A helical minibinder on a peptidyl-prolyl cis-trans isomerase: design notebook

The site mixed two kinds of chemistry. Greasy and aromatic side chains formed a surface that favored nonpolar contact, while arginines, lysines and histidines around them called for acidic or polar partners. Polar loops at the edge offered hydrogen bonds but little grease. A binder had to satisfy all three without crowding any of them.

The target was a peptidyl-prolyl cis-trans isomerase, an enzyme family that interconverts the cis and trans forms of the peptide bond before proline. The structures, and every judgment of better or worse binding, were computed with a structure prediction model; nothing was measured.

Target sequence: MCCEILGYVRLNTTHGQINLELHCDITPKTCENFIILCKKGYYNGTQFHRSIRHFMIQGGDPTGKGTGGESAWTDAFEDEIRPNLHHEGRGVLSMANSGPATNKSQFFITYRSCKHLDGKHTIFGKNL
Starting binder sequence: QIFRLKLKPGQTEREREIVKEFNELYEKAAKKGPEQAKYLLMIINLAQDDNGRLPGADDDEEDFEEVVADIKKDFADIRAALQ

A model of the two together, with the target as the first chain:
């Protein structure tokens, strides 16, 4: 994986390369988490363990079982909800969670608008 | 104290079945498989809108079938892990 400075990340996946632009100024904690995990190689060898055609792909779990992953600081961290960011269209990069303030390492990228996720998941970037 | 999904007006039978299976599994997982309980919440949080509807339920049968199939596969894996 080749990481770009200033909020750009390239993921090498079984589905090819995914280039991400991160909203570092808007969601700084979430972006910091993702960048630290990328730099540590935490995501190396991970899979998109949930892939639903025409909806989204979800990954970022080193165990591959959907139950794992830790944040850059081990513990879960708070959501960074922004009223001007929406799960609109494909290519939205957002944090998976199991409820409020449960962010760790798992994330998803949308294939379609998912407006029902607005206010519940931190949007922290986009697929280029 | 125990999280349960409510059945909602306008849900299809398939969607109601998902809610019932989720609640059964979540009750078991909350007691003996906390990581599976977290995964169940992650699955449902991404799949349902506020009215309990799944993607494609009203407008794209192919998308809906894919979502339901994925959810049912994940539920089966979780059930096996809780045994």
């Amino acid at each position: 994986m080749c990481c770009e400075i200033l909020g750009y990340v390239r993921l090498n996946t079984t589905h090819g390369q995914i280039n991400l632009e991160l909203h570092c100024d808007i969601t700084p904690k979430t972006c910091e988490n993702f960048i630290i995990l990328c730099k540590k190689g935490y995501y190396n060898g991970t899979q998109f363990h949930r892939s639903i055609r025409h909806f989204m792909i979800q990954g970022g779990d080193p165990t591959g079982k959907g139950t794992g992953g830790e944040s850059a600081w081990t513990d879960a961290f708070e959501d960074e909800i922004r009223p001007n960011l929406h799960h609109e269209g494909r290519g939205v990069l957002s944090m998976a969670n199991s409820g409020p303030a449960t962010n760790k390492s798992q994330f998803f990228i949308t294939y379609r608008s998912c407006k029902h996720l607005d206010g519940k998941h931190t949007i922290f970037g986009k697929n280029l | 104290q125990i999280f349960r999904l409510k059945l909602k007006p306008g849900q299809t039978e398939r969607e109601r079945e998902i809610v019932k299976e989720f609640n059964e599994l979540y009750e078991k997982a909350a007691k003996k498989g906390p990581e599976q309980a977290k995964y169940l919440l992650m699955i449902i949080n991404l799949a349902q809108d506020d009215n309990g509807r799944l993607p494609g339920a009203d407008d794209d049968e192919e998308d809906f079938e894919e979502v339901v199939a994925d959810i049912k596969k994940d539920f089966a894996d979780i059930r096996a892990a809780l045994q």

In the starting design, helix 2 of the binder carried Glu35, Tyr39, Leu41, Met42, Ile43 and Leu46. Leu46 sat among the target's Met56, Phe108, Leu117 and His121. In the loop that followed, Pro55 covered the target's Phe55. Helix 3 supplied acids: Asp63 paired with target Arg112, Glu66 with Arg53, and Asp70 and Asp74 with Arg50. This design was the first baseline.

Variant 1. Leu41Ile, on helix 2. Leu41 rested against target Ser98. The variant ranked worse, and the baseline stayed. No reliable placement was predicted for Ile41, so its contacts could not be read. Both side chains are nonpolar and similar in size, and the contacts do not explain the result.

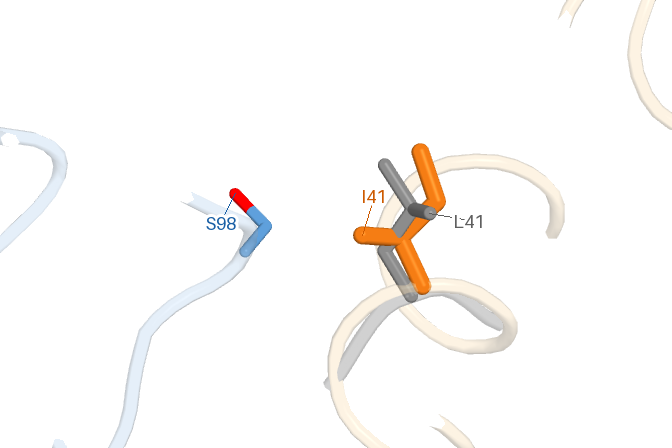
Close-up of Leu41Ile near target Ser98, with the old side chain in gray, the new one in orange and the target's residue in blue. Each close-up shows one of several predicted models, with close polar atoms joined by dashes; the text goes by what most predictions agree on, which may be fewer bonds.

Variant 2. Gly56Asp, in the loop after helix 2. Gly56 made only marginal contact with target Arg112. Predicted binding was essentially unchanged, and the baseline was kept. Asp56 formed a salt bridge with Arg112, and binder Asn45 gained a hydrogen bond to target Asn97. Perhaps the new charge pair, at an exposed loop, cost about as much as it returned.

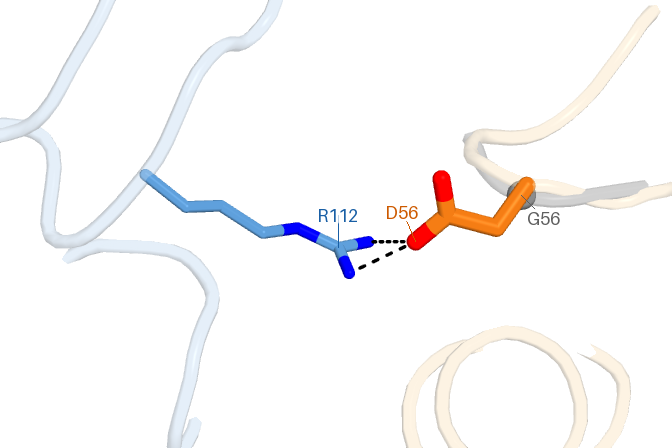
Close-up of Gly56Asp near target Arg112, with the old binder laid onto the new pose.

Variant 3. Met42Phe, on helix 2. Met42 lay against target Ala96, Asn97, Ser98 and Gln106. The replacement was predicted to weaken binding, so the baseline did not change. The model gave no trustworthy position for Phe42. A likely reason is that a rigid aromatic ring fits this small, mostly polar patch less easily than methionine's flexible chain.

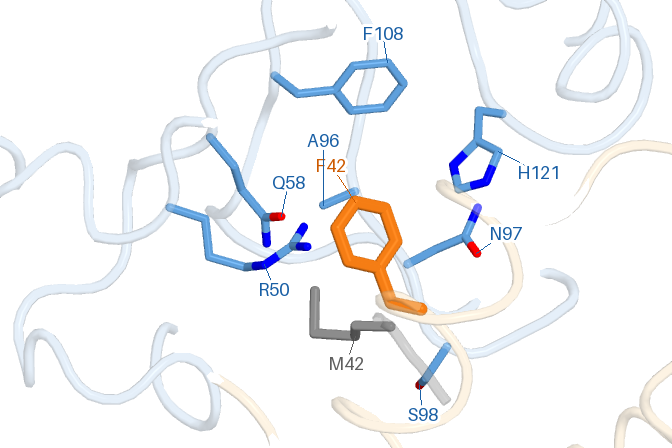
Close-up of Met42Phe, with target residues including Ala96, Asn97, Ser98 and Phe108.

Variant 4. Tyr39Trp, on helix 2. Tyr39 touched target His49, Arg50, Gly66 and Thr67. This variant was predicted to bind worse, and the baseline stood. Trp39 was not placed with confidence. Tryptophan is bulkier than tyrosine and lacks its hydroxyl; either difference might have counted against it.

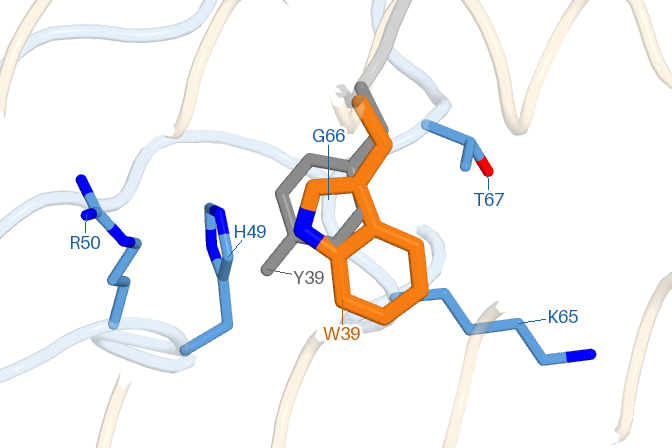
Close-up of Tyr39Trp, with target His49, Arg50, Lys65, Gly66 and Thr67.

Variant 5. Ile43Glu, on helix 2. Ile43 made nonpolar contact with target Arg50. Predicted binding was reduced, and the baseline was retained. An acid facing an arginine looks sensible on paper, but no dependable pose showed such a pair. Burying a charge where a greasy side chain had been probably carried a cost.

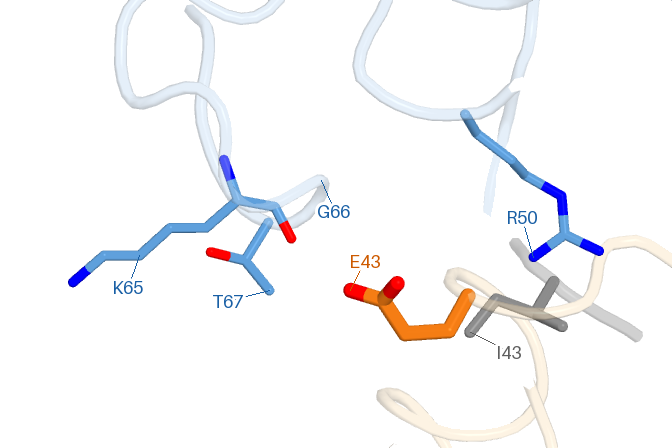
Close-up of Ile43Glu, with target Arg50, Lys65, Gly66 and Thr67.

Variant 6. Met42Arg with Asp74Ala, on helices 2 and 3. Met42 covered target Ala96, Asn97, Ser98 and Gln106, while Asp74 held a salt bridge with target Arg50. The pair ranked worse and was not carried forward. Neither new side chain was reliably placed. Loss of the acid near Arg50 and a charge in place of methionine could each have hurt, and the two effects cannot be separated.

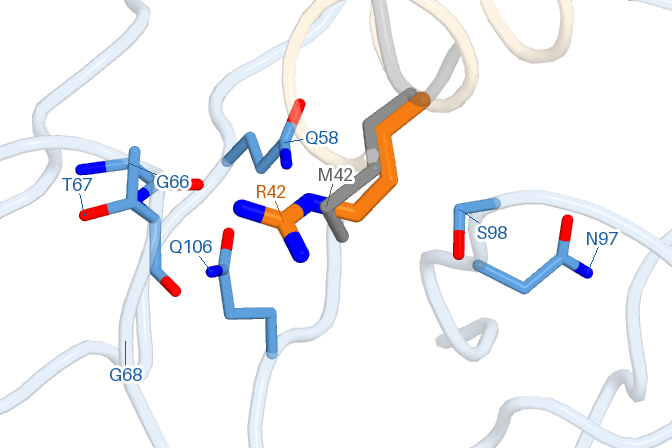
Close-up of Met42Arg, the variant laid onto the earlier design's pose, with target residues including Asn97, Ser98 and Gln106.

Variant 7. Glu35Gln, on helix 2. Glu35 touched target Thr67. The variant was predicted to bind worse, leaving the baseline in place. Gln35 had no clear predicted position. The replacement removed a negative charge at nearly constant size, yet contact with a threonine does not show why that charge would matter.

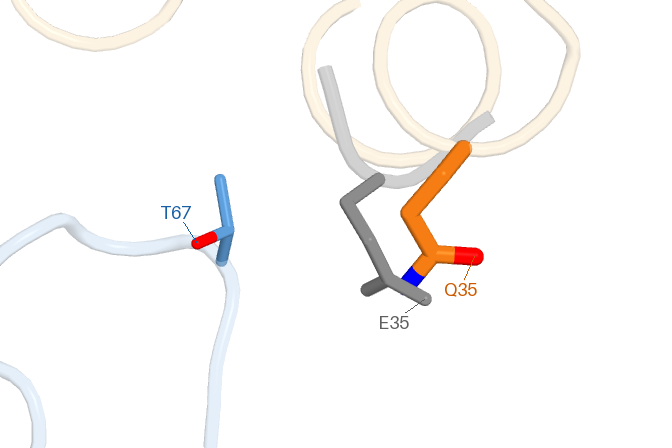
Close-up of Glu35Gln near target Thr67, the variant laid onto the earlier design's pose.

Variant 8. Glu35Asp with Met42Phe, both on helix 2. Glu35 touched target Thr67, and Met42 lay over Ala96, Asn97, Ser98 and Gln106. Together the replacements were predicted to weaken binding, and the baseline remained. Neither residue could be placed with assurance. Met42Phe had already ranked worse alone, so this result says little about Asp35.

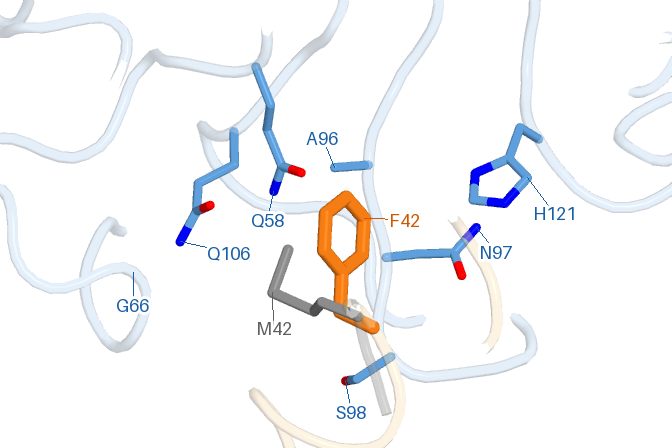
Close-up of Met42Phe, the variant laid onto the earlier design's pose, with target residues including Ala96, Asn97, Ser98 and Gln106.

Variant 9. Lys38Arg, on helix 2. Lys38 sat close to target Lys104, two positive charges near each other. The variant ranked better and became the new baseline. Arg38 kept the positive charge but now lightly grazed target Ser98, and the close approach to Lys104 was no longer seen. Less repulsion between like charges is a plausible reason.

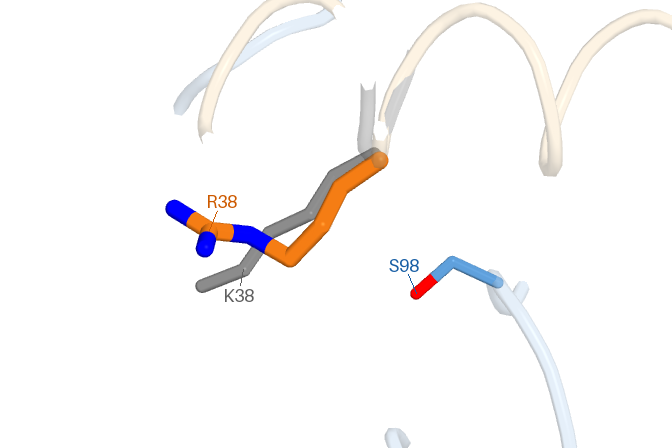
Close-up of Lys38Arg near target Ser98.

Variant 10. Leu41Ile with Glu66Ala, on helices 2 and 3. In the new baseline, Leu41 touched target Ser98. Glu66 lay against target Arg53, formed a salt bridge with it and hydrogen-bonded to its backbone. The pair was predicted to strengthen binding and was adopted as the baseline. Ile41 kept the contact with Ser98, and Ala66 still touched Arg53 without the charge pair. The contacts do not explain the gain. Leu41Ile had ranked worse alone in the starting design, but Glu66Ala was not tested alone, so neither can be credited.

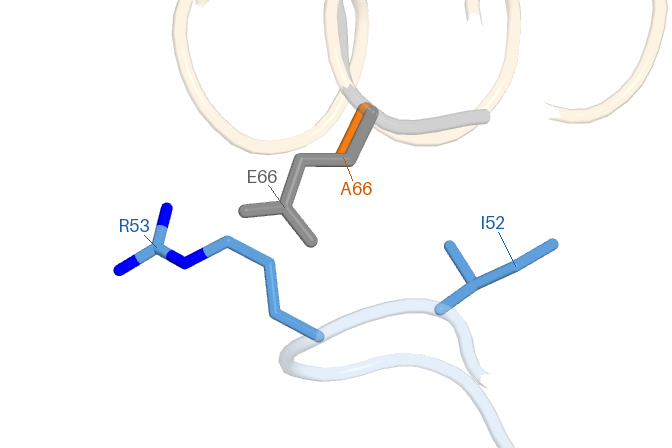
Close-up of Glu66Ala near target Ile52 and Arg53.

Variant 11. Ile43Leu, on helix 2. Ile43 rested on target Arg50. Predicted binding was greatly reduced, and the baseline held. Leu43 still reached Arg50, but binder Tyr39 lost its own contact there. The two side chains have the same size and polarity, so the difference probably lies in shape, with isoleucine's branch closer to the helix.

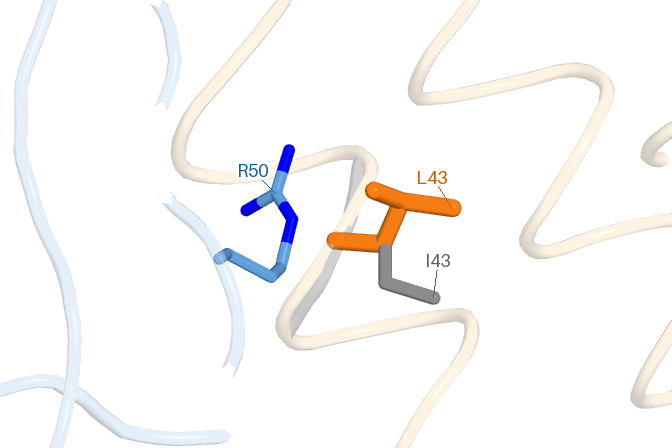
Close-up of Ile43Leu near target Arg50.

Variant 12. Tyr39Phe, on helix 2. Tyr39 touched target His49, Arg50, Gly66 and Thr67. The variant ranked far worse and was set aside. Phe39 had no well-defined predicted pose. Only the hydroxyl was removed, which suggests that this polar group matters among polar neighbors; Trp39 lacked it too.

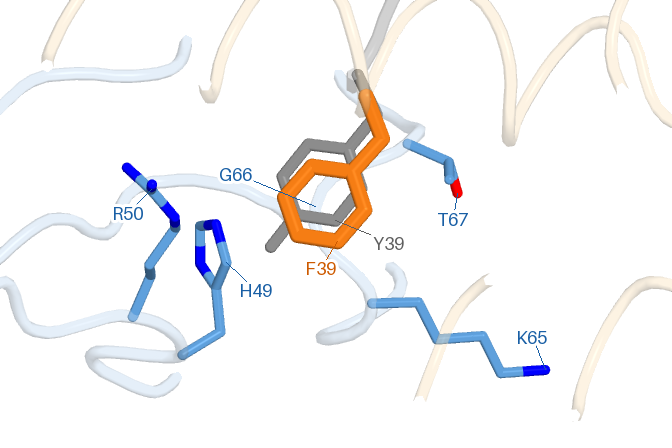
Close-up of Tyr39Phe, with target His49, Arg50, Lys65, Gly66 and Thr67.

Variant 13. Arg38Pro, on helix 2. Arg38 only grazed target Ser98. The replacement was predicted to bind far worse, and the baseline was unaltered. Pro38 could not be positioned reliably. Proline is poorly suited to the middle of a helix, so the damage probably came from disturbing helix 2 rather than from losing a faint contact.

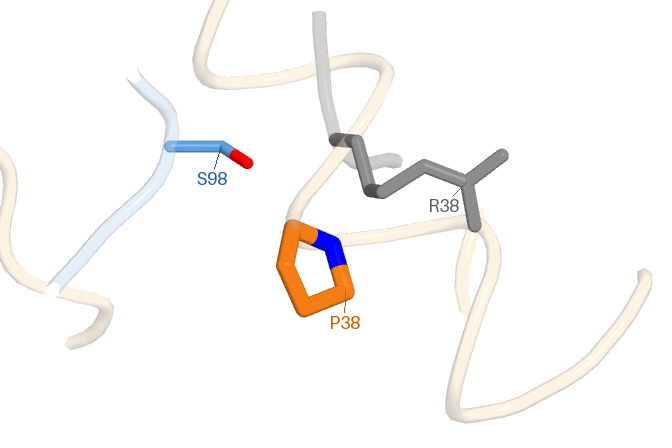
Close-up of Arg38Pro near target Ser98, the variant laid onto the earlier design's pose.

Variant 14. Ile43Glu, on helix 2, now in the improved background. Ile43 again rested on target Arg50. The variant was predicted to weaken binding severely, and the baseline persisted. Once more, Glu43 lacked a credible placement. The same replacement had ranked worse in the starting design, which fits the idea that this position needs a nonpolar side chain.

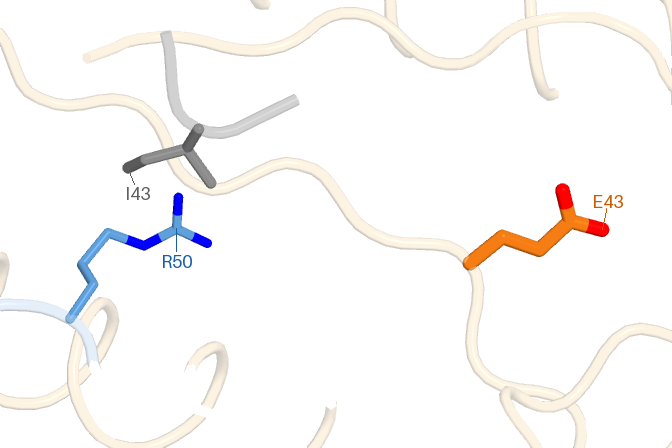
Close-up of Ile43Glu near target Arg50, the variant laid onto the earlier design's pose.

Variant 15. Asp74Gln, on helix 3. Asp74 formed a salt bridge with target Arg50. The variant ranked far better and became the baseline. Gln74 gave up the charge pair but lay against Arg50, while Tyr39 lost its contact with that arginine. The longer, neutral side chain may cover Arg50 better, with nearby Asp70 still supplying a negative charge.

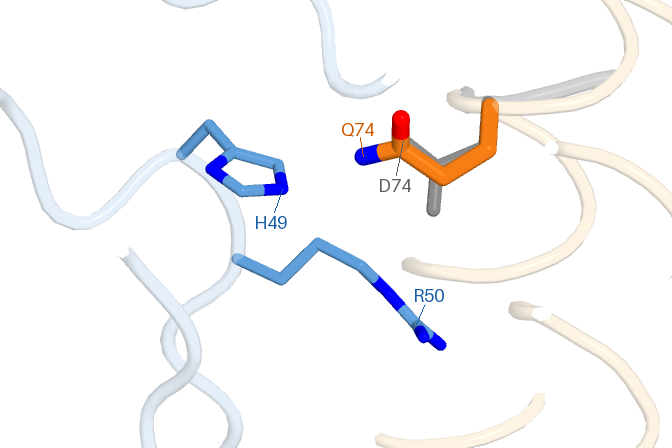
Close-up of Asp74Gln near target His49 and Arg50.

Variant 16. Gln48Asp, in the loop after helix 2. Gln48 made slight contact with target His116. Predicted binding was strongly reduced, and the baseline was kept. Asp48 met His116 and Lys120 only faintly. The binder shifted, and Asp59 lost its salt bridge with target Arg112, a loss that may account for much of the decline.

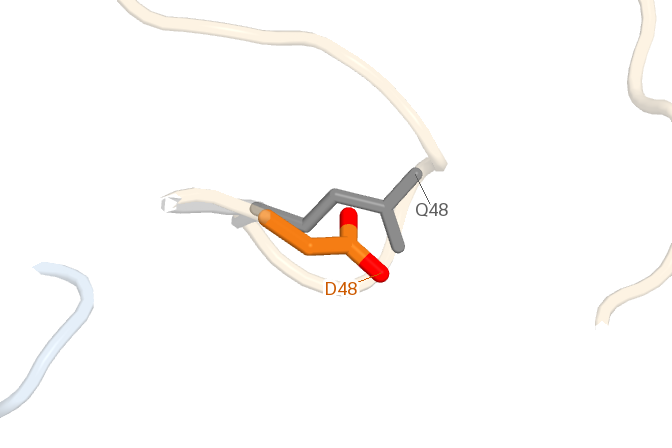
Close-up of Gln48Asp, with no target residue close enough to be drawn.

Variant 17. Asn45Asp, on helix 2. Asn45 hydrogen-bonded to target Asn97. The variant was predicted to bind far worse, so the baseline remained. Asp45 formed a salt bridge with target Lys120, and its backbone hydrogen-bonded to His116; Arg38 also gained contact with Ser98. These additions evidently did not compensate in the prediction, perhaps because the hydrogen bond to Asn97 was lost.

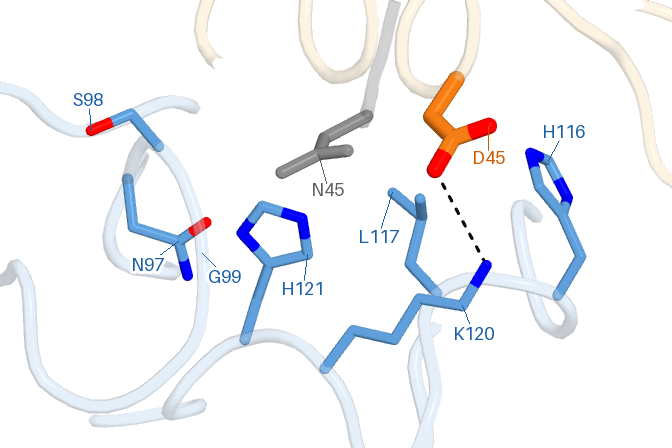
Close-up of Asn45Asp, with target residues including Asn97, His116 and Lys120.

Variant 18. Asn45Leu, on helix 2. Asn45 hydrogen-bonded to target Asn97. This replacement ranked far worse, and the baseline was unchanged. No firm pose emerged for Leu45. Leucine cannot make a side-chain hydrogen bond, which probably leaves polar Asn97 without its partner.

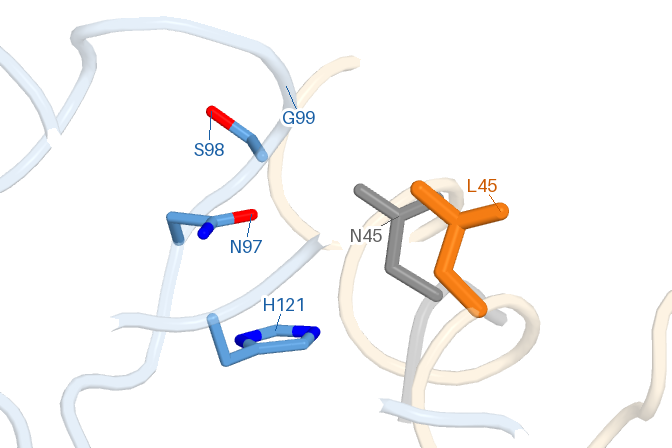
Close-up of Asn45Leu, with target Asn97, Ser98, Gly99 and His121.

The best design was therefore the one from variant 15, carrying Lys38Arg, Leu41Ile, Glu66Ala and Asp74Gln. It was predicted to bind far better than the starting design, with a confidently modelled interface.

Final binder sequence: QIFRLKLKPGQTEREREIVKEFNELYEKAAKKGPEQARYLIMIINLAQDDNGRLPGADDDEEDFEAVVADIKKQFADIRAALQ

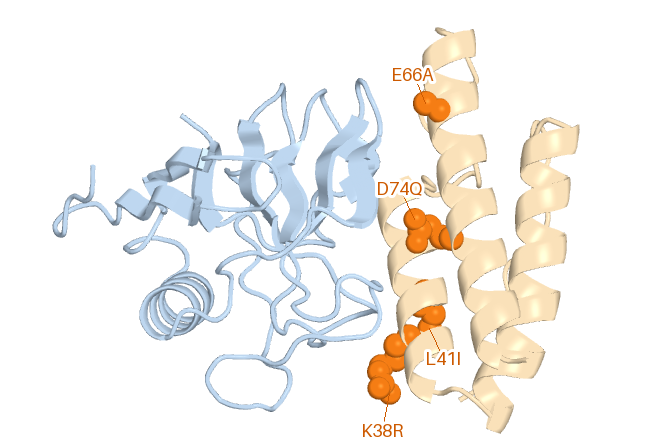
The whole final complex, with the target in pale blue, the binder in pale orange and the side chains that differ from the start as orange spheres.

What this target wants from a binder, as far as the predictions show, is a closely fitted helix 2. They favor tyrosine at 39, isoleucine at 43 and asparagine at 45; every replacement tried there ranked worse. They also favor methionine at 42, where phenylalanine failed alone and the other attempts came in pairs. Glutamate at 35 outranked glutamine, for reasons the contacts leave open. Arginine suited 38 better than lysine, and proline there was strongly disfavored. Position 41 accepts a nonpolar side chain, but the choice between leucine and isoleucine remains unsettled.

Leu46 fills the greasy pocket and Pro55 covers target Phe55; neither was varied, so their importance is inferred from contacts alone. On helix 3, Asp70 pairs with target Arg50, and the predictions favor a neutral, longer glutamine at 74 beside it. Alanine at 66 came only as part of a favorable pair.

The main thing to avoid is adding acids simply because the target is rich in basic residues. Aspartate at 45 gained a salt bridge and still ranked far worse, aspartate at 56 gained one with no net benefit, and acids at 43 and 48 were disfavored. Here, the predictions favor fit and well-matched polar contacts over the number of charge pairs.